# Fitting a nanobody to a Streptomyces DUF6011 protein

A surface that mixes oily side chains, charged groups and exposed backbone asks several things of a binder at once. Nonpolar groups need a close fit, while polar groups that lose their water need new partners. The site on this target, a DUF6011 domain-containing protein from Streptomyces, posed that problem across loops, strands and helices. All structures and binding outcomes described here were predicted by computation, and none was measured in an experiment.

Target sequence: MGAPTIDWPELDAVEDGYYAILDPDDQSTVTYWRRVRTPRVNSLRAWPAKACYGPPIPLRSQLPENPGARIEFVSAWSKKRRTYLDRIVSAIAAQPEVAARCFADLRTRCWSCGRALRDETSKTLGIGPECRSGMDPAALARYCTPEVGKAHAAHLATLRAALPAAGR

Starting nanobody: QVQLVESGGGLVQAGGSLRLSCAASGSIFSTYKMGWYRQAPGKQRDFLAVIRSSGRAAYADSVKGRFTISRDNAKNTAYLQMNSLKVEDTAVYYCAAILEGSPFTSYWGQGTQVTVSS

Computed backbone of the complex, before any changes:
């Protein structure tokens, strides 16, 4: 049983795994997120671990020296960051299967465990053989419906249009 | 990453007191608040108290006046002082570290059992 979600109940329905969505603050940037829910951790975090999306985390040198002003500054930053993360959660939770498949397509990695995908079956499904061997066949088939496929293709096209042109 | 370890649980008679500790490892910038929750068998995990890095605290109505949350930022430790304990306070008590302004990231301890006998 995983740790409870304190806010954002829509995250309770988002399975552990990896997701790709367009940055709500920058239409030219794709963002990647890792969902983790264990007895010790409940999170939706930027991926890779060093990625920084949304309002920048303040450097110590950017904090006001006055204690009252510092509290106000951190509070304002926290509010902006919360608003940004509300939009991230909403985007993922709207169609999590779609965002997960797009992660796998863009990164060539399993949307469940994040490992590189090597064979064509795994690349087509977005999920590696070990992860899919433990999955209910009906649950796996849900990712392959015409409705999910259409939404997946549309979302992927949007994300690819946001990426820099390849011709370097 | 934050790792949390609770301690101080045990068996106590009704009317008694206990002090729980939650030692945090890892970097805690002023963006984390510390909280205490509890879970009785078969029930959902209930909020008890939270304390911000500033020292501002908030409590669930069920424990106001009996429980006091505190923190020592230099030691990266949060405390829950529990007084006037009742049998219905029997539960596993959990510590949480919650990123201020971004509460969908939380870290949790393993829990410590508190049993109040009459």
């Amino acid at each position: 049983m995983g740790a409870p979600t304190i806010d954002w109940p829509e995250l309770d329905a988002v399975e552990d795994g990896y997701y790709a969505i367009l940055d709500p603050d920058d239409q030219s940037t794709v963002t990647y997120w890792r969902r983790v829910r264990t007895p010790r951790v409940n999170s939706l975090r930027a991926w890779p671990a060093k990625a920084c999306y949304g309002p920048p985390i303040p450097l110590r040198s950017q904090l006001p020296e006055n204690p009252g002003a510092r509290i106000e500054f951190v509070s304002a930053w926290s509010k902006k960051r919360r608003t940004y993360l509300d939009r991230i959660v909403s985007a993922i939770a709207a169609q999590p299967e779609v965002a997960a498949r797009c992660f796998a397509d863009l990164r060539t990695r399993c949307w469940s465990c994040g490992r590189a995908l090597r064979d064509e079956t795994s690349k087509t499904l977005g999920i590696g053989p070990e992860c899919r061997s433990g999955m209910d066949p009906a649950a796996l088939a849900r990712y392959c419906t015409p409705e999910v496929g259409k939404a997946h293709a549309a979302h992927l096209a949007t994300l690819r249009a946001a990426l820099p042109a390849a011709g370097r | 990453q934050v790792q949390l370890v609770e301690s101080g649980g045990g068996l106590v008679q009704a009317g008694g007191s206990l002090r729980l500790s939650c030692a945090a490892s890892g970097s805690i910038f002023s963006t984390y608040k510390m909280g205490w929750y509890r879970q009785a068998p078969g029930k959902q995990r209930d909020f008890l108290a939270v304390i911000r890095s500033s020292g501002r605290a908030a409590y669930a109505d069920s424990v106001k006046g009996r429980f006091t949350i505190s923190r020592d930022n230099a030691k990266n430790t949060a405390y829950l002082q529990m007084n006037s304990l009742k049998v219905e306070d029997t539960a596993v008590y959990y510590c949480a570290a919650i990123l201020e302004g971004s509460p969908f990231t939380s870290y949790w301890g393993q829990g410590t059992q508190v049993t109040v006998s009459s």

Residues are numbered sequentially along each chain, without an antibody numbering scheme.

The starting nanobody met the target mainly through CDR3, its third hypervariable loop, with help from framework residues L4, R45 and W108. A script chose the replacements, making each on the best design so far, called the current lead.

## Y to V at position 107

The binder's Y107 rested against target V41. Replacing it with the smaller, branched valine was predicted to weaken binding. No reliable bound structure emerged, but valine may have been too short to cover the surface that the ring reached.

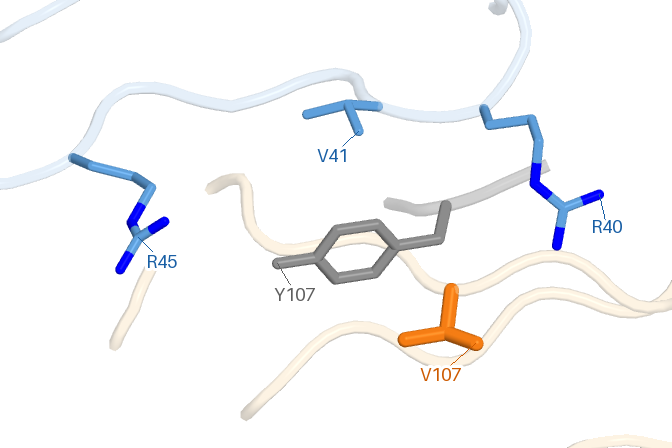
Y to V at position 107, with the old side chain in gray, the new one in orange, and target R40, V41 and R45 in blue. Dashes in these pictures mark polar contacts in a single prediction; the description keeps to bonds found in a majority of the models.

## P to I at position 103

Isoleucine took the place of binder P103, which lay against target W8. This design came out behind the starting nanobody in the prediction and could not be placed with confidence. Isoleucine is also nonpolar, so the loss may have involved shape, or the restraint that proline's ring puts on the backbone.

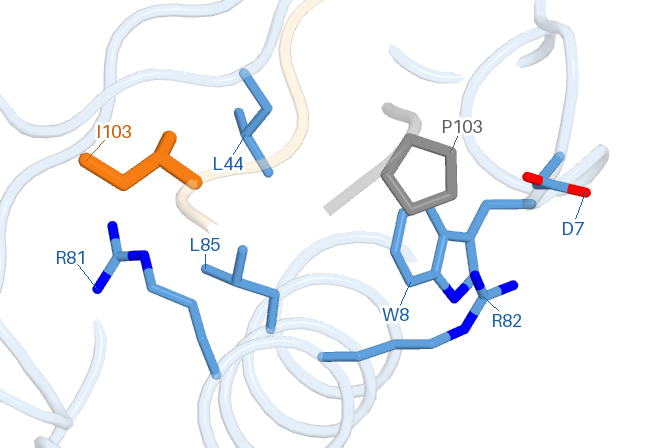
P to I at position 103, overlaid on the earlier design's pose beside target W8, L44 and L85.

## P to R at position 103

The same proline, with its contact to target W8, was exchanged for a long, positively charged arginine. The replacement was computed to be unfavorable, and the binding geometry was uncertain. Besides loosening the loop, it may have brought positive charge too near target R81 and R82.

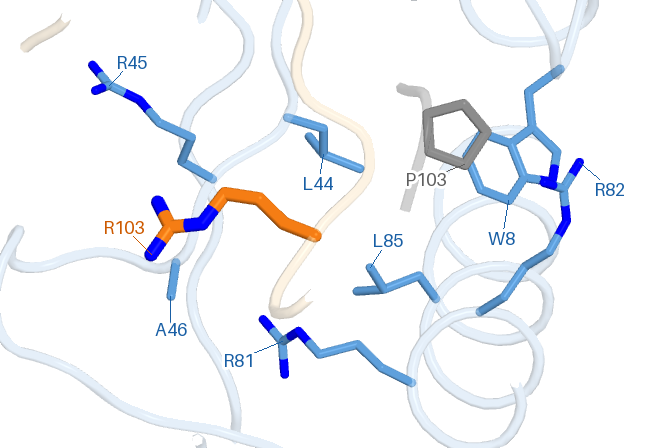
P to R at position 103, superimposed on the earlier pose with target W8, R81 and R82.

## Y to Q at position 107

Glutamine, polar and flexible, replaced the binder tyrosine that touched target V41. The prediction put this design behind the current lead, with no dependable pose. Since neither valine nor glutamine could stand in for it, tyrosine's broad ring, perhaps with its hydroxyl, seemed to matter.

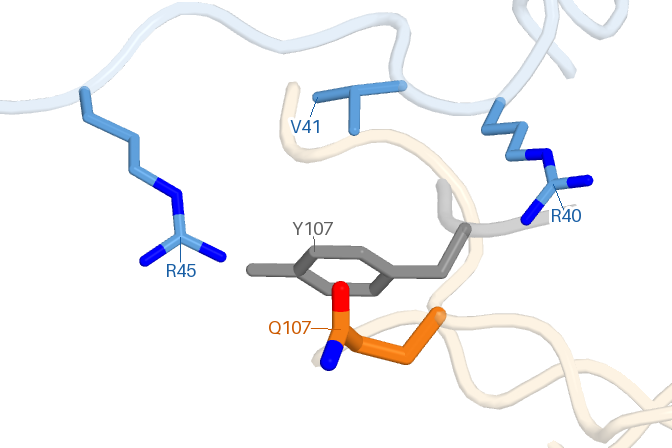
Y to Q at position 107, near target R40, V41 and R45.

## P to N at position 103

This design put a small, polar asparagine where binder P103 met target W8. It was predicted to diminish binding, and its contacts could not be assigned. Asparagine is common in turns, but it probably supplied neither proline's rigidity nor its nonpolar face.

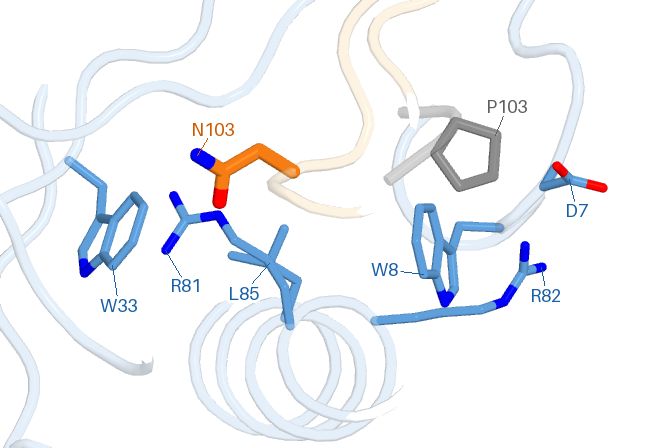
P to N at position 103, laid onto the earlier pose among target D7, W8 and L85.

## T to M at position 105

Binder T105, which sat against target S43, became methionine. The design came out behind in the prediction, without a well-defined complex. Threonine branches close to the backbone and favors extended conformations, so it may have been better at holding this stretch alongside the target's strand.

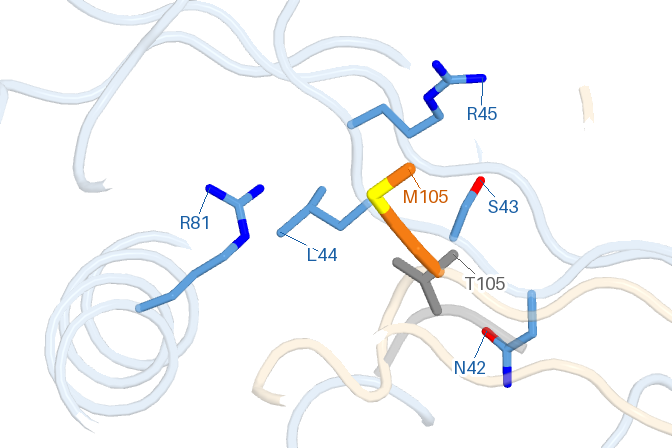
T to M at position 105, alongside target N42, S43, L44 and R45.

## S to T at position 102

The binder's S102 had no consistent contact with the target. Adding a methyl group to make threonine was computed to be unfavorable. The pose became uncertain, and the contacts offered no explanation. The starting nanobody remained the current lead.

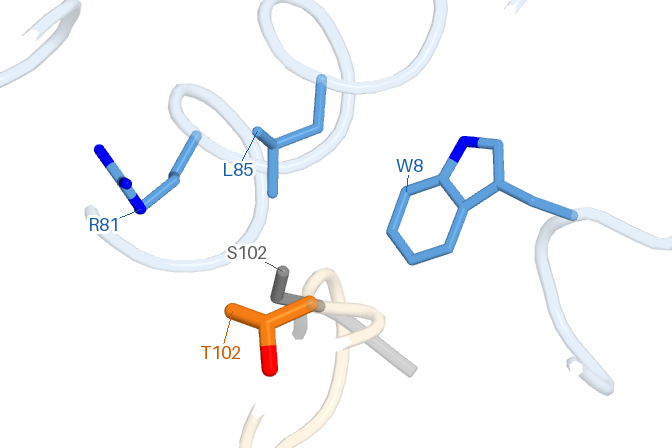
S to T at position 102, with target W8, R81 and L85.

## I to R at position 98

Binder I98 made a nonpolar contact with target I6. Arginine in its place was predicted to strengthen binding, and this design became the current lead.

R98 still lay against target I6 and also formed a salt bridge with the neighboring D7. Arginine has a hydrocarbon stem and a charged tip, which likely let it serve an oily residue and an acidic one together.

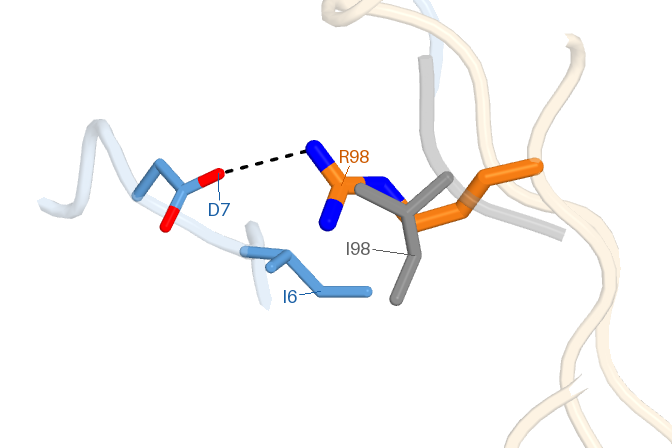
I to R at position 98, next to target I6 and D7.

## S to N at position 106

With R98 carried forward, asparagine replaced binder S106, whose backbone was hydrogen-bonded to the backbone of target N42. The design fell far behind in the prediction and had no trustworthy pose. Asparagine can make the same backbone bond, so its larger side chain may have been hard to accommodate in this version of the loop.

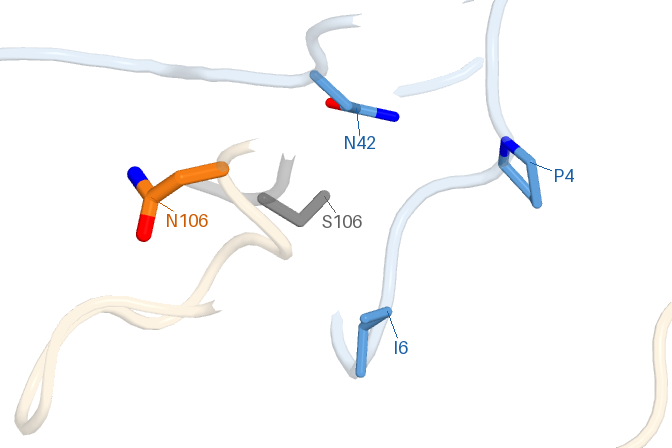
S to N at position 106, overlaid on the earlier pose near target P4, I6 and N42.

## S to T at position 106

Threonine kept the hydroxyl of binder S106 and added a methyl beside its backbone link to target N42. This was computed to be strongly unfavorable. No clear bound arrangement was found, although the result again suggested little tolerance for extra bulk here in the current lead.

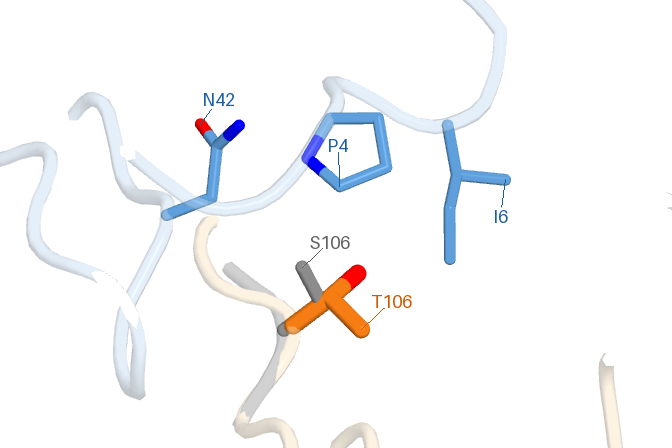
S to T at position 106, placed on the earlier pose with target P4, I6 and N42.

## P to R at position 103, alongside R98

In the current lead, binder P103 touched target L85 as well as W8. Arginine in this setting was predicted to weaken binding greatly, leaving the complex unresolved. As before, a compact, rigid residue seemed better suited to that nonpolar surface than a flexible, charged one.

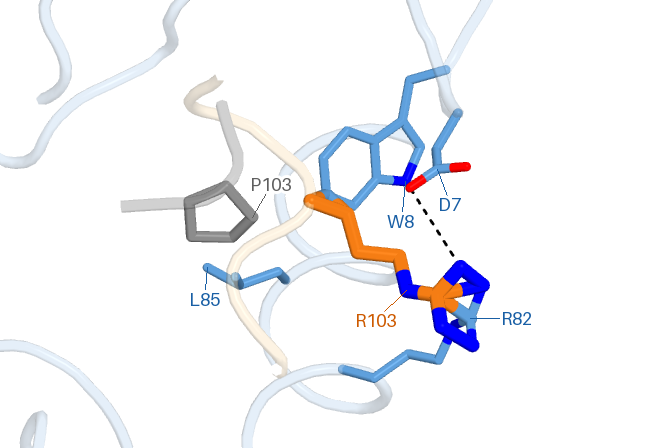
P to R at position 103, with target D7, W8, R82 and L85.

## F to L at position 104

Binder F104 occupied a hydrophobic pocket formed by target W8, W33, L44, L85 and V89. Exchanging it for the smaller leucine was predicted to boost binding substantially. The current lead now carried both R98 and L104.

Leucine gave up the contact with target W33 but kept the others, and its backbone gained a hydrogen bond to the backbone of target L44. A plausible reading is that the phenyl ring had propped the loop away from the target's strand, whereas leucine filled the pocket and still let the backbones meet.

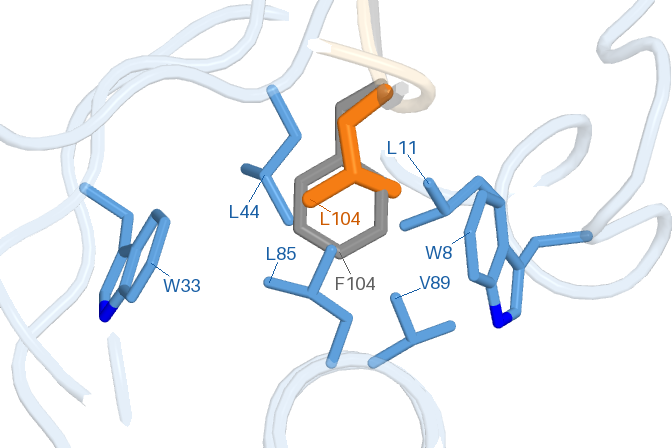
F to L at position 104, among target W8, W33, L44, L85 and V89.

## L to W at position 104

Tryptophan, the largest side chain, replaced binder L104, which filled that pocket and paired with target L44. The prediction placed this design far behind the current lead. Its contacts could not be established, but overfilling the pocket would fit the advantage of leucine over both aromatic residues.

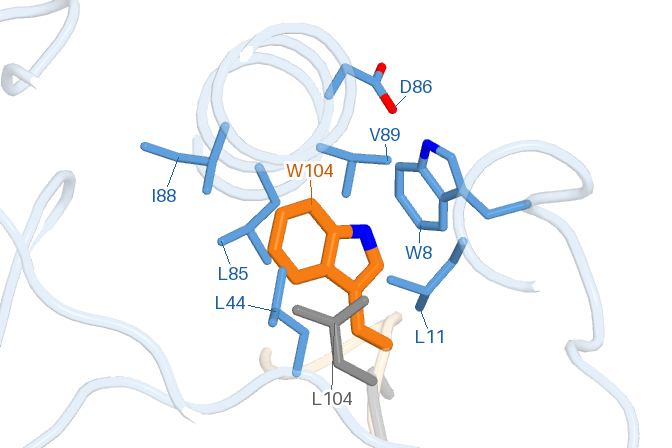
L to W at position 104, surrounded by target W8, L11, L44, L85 and V89.

## S to N at position 106, alongside L104

Binder S106 now touched target I6 in addition to its backbone bond with target N42. Asparagine in this background was predicted to diminish binding, though less severely than before.

N106 kept both interactions, but binder R98 lost its contact with target I6. The larger side chain may have disturbed the packing around their shared partner, so that the cost appeared at a different residue from the one replaced.

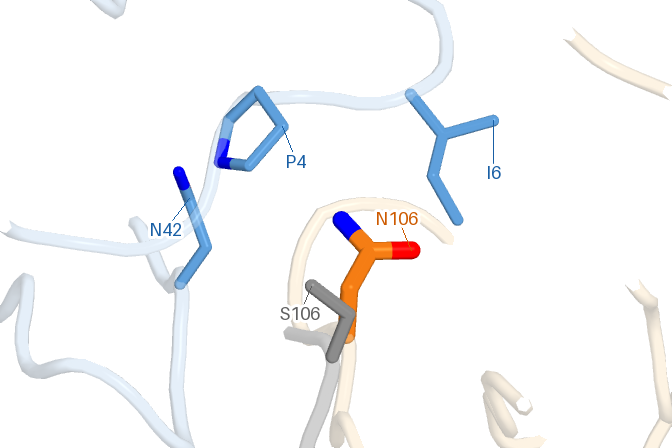
S to N at position 106, beside target P4, I6 and N42.

## S to E at position 102

Negatively charged glutamate replaced binder S102, which still had no regular partner on the target. This design came out ahead in the prediction, and E102 joined R98 and L104 in the current lead.

Glutamate made no lasting contact either, so direct interactions did not explain the gain. Longer-range attraction to the site's arginines, such as target R81 and R82, is one possibility. Neutral threonine would have offered no such benefit.

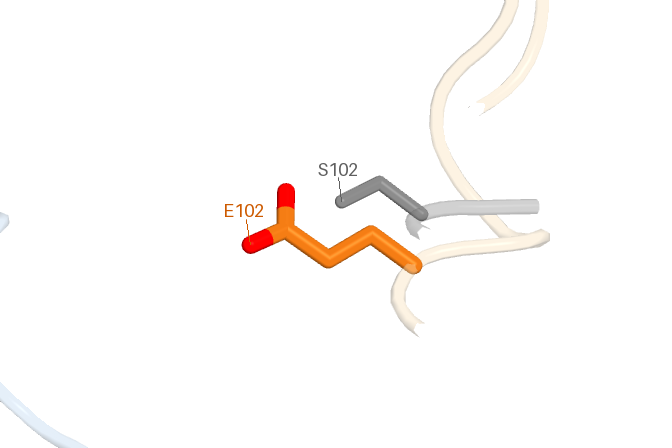
S to E at position 102, with no target residue close enough to be drawn.

## P to A at position 103

Binder P103, nestled against target W8 and L85, was trimmed to alanine. The replacement was computed to be highly unfavorable.

A103 still reached target W8 but no longer touched L85. Binder R98 also ceased to sit near the like-charged target R82, yet any relief from repulsion was evidently too small to compensate. With smaller and larger residues both falling behind, proline's particular shape and stiffness were the likely advantage.

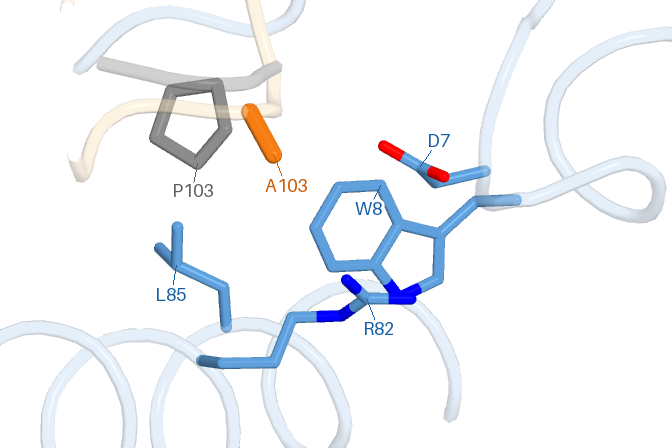
P to A at position 103, near target D7, W8, R82 and L85.

## L to F at position 104

Phenylalanine was restored in place of binder L104, which contacted target W8, L44, L85 and V89 and bonded to the L44 backbone. This was predicted to weaken binding sharply, and the current lead was retained.

The ring added contacts with target L11 and W33, but the backbone bond to L44 vanished. So did a hydrogen bond from the backbone of binder G101 to target R81, along with the close approach of binder R98 to target R82. Touching more of the pocket apparently did not repay the lost hydrogen bonds.

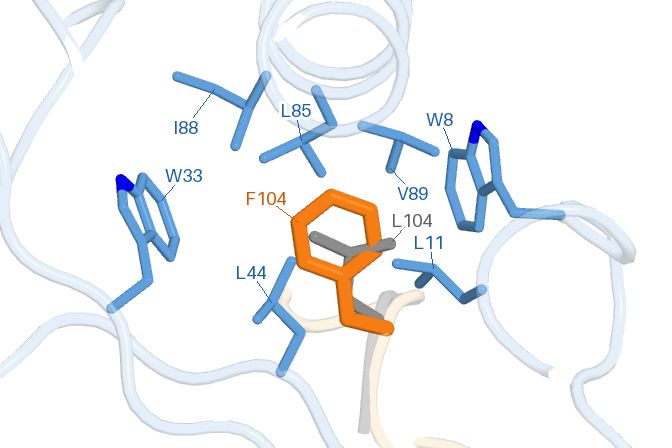
L to F at position 104, among target W8, L11, W33, L44, L85 and V89.

## The resulting nanobody

The best design combined I to R at position 98, F to L at position 104 and S to E at position 102. It came out far ahead of the starting nanobody in the prediction, with a confidently modelled interface.

Final sequence: QVQLVESGGGLVQAGGSLRLSCAASGSIFSTYKMGWYRQAPGKQRDFLAVIRSSGRAAYADSVKGRFTISRDNAKNTAYLQMNSLKVEDTAVYYCAARLEGEPLTSYWGQGTQVTVSS

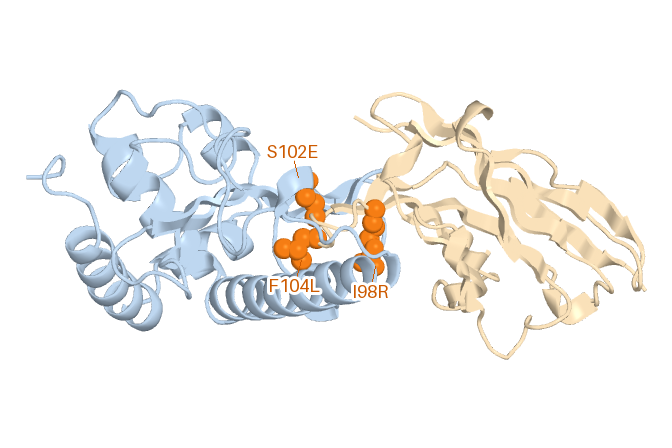
The whole final complex, with the target in pale blue, the binder in pale orange and the side chains that differ from the start as orange spheres.

## What this target wants from a binder

The predictions favored a binder that ran backbone to backbone along the target, with binder L104, S106 and W108 hydrogen-bonded to target L44, N42 and R40, respectively. Between them, binder T105 and Y107 covered target S43 and V41, and both hydrogen-bonded to target R45. The framework helped hold the target's N-terminal loop through binder Y37, R45 and W108, although these positions were never varied.

For side chains, the predictions preferred leucine at 104, which occupied the hydrophobic pocket while allowing backbone pairing, and proline at 103, against target W8 and L85. Arginine at 98 suited the adjacent target I6 and D7. Glutamate was favored at 102, for reasons that remained unclear.

The computed results argued against aromatic bulk at 104, enlarging the serine at 106, and every tested substitute for P103, T105 or Y107. Overall, they favored side chains sized to let the two backbones meet, even when a larger one could touch more of the target.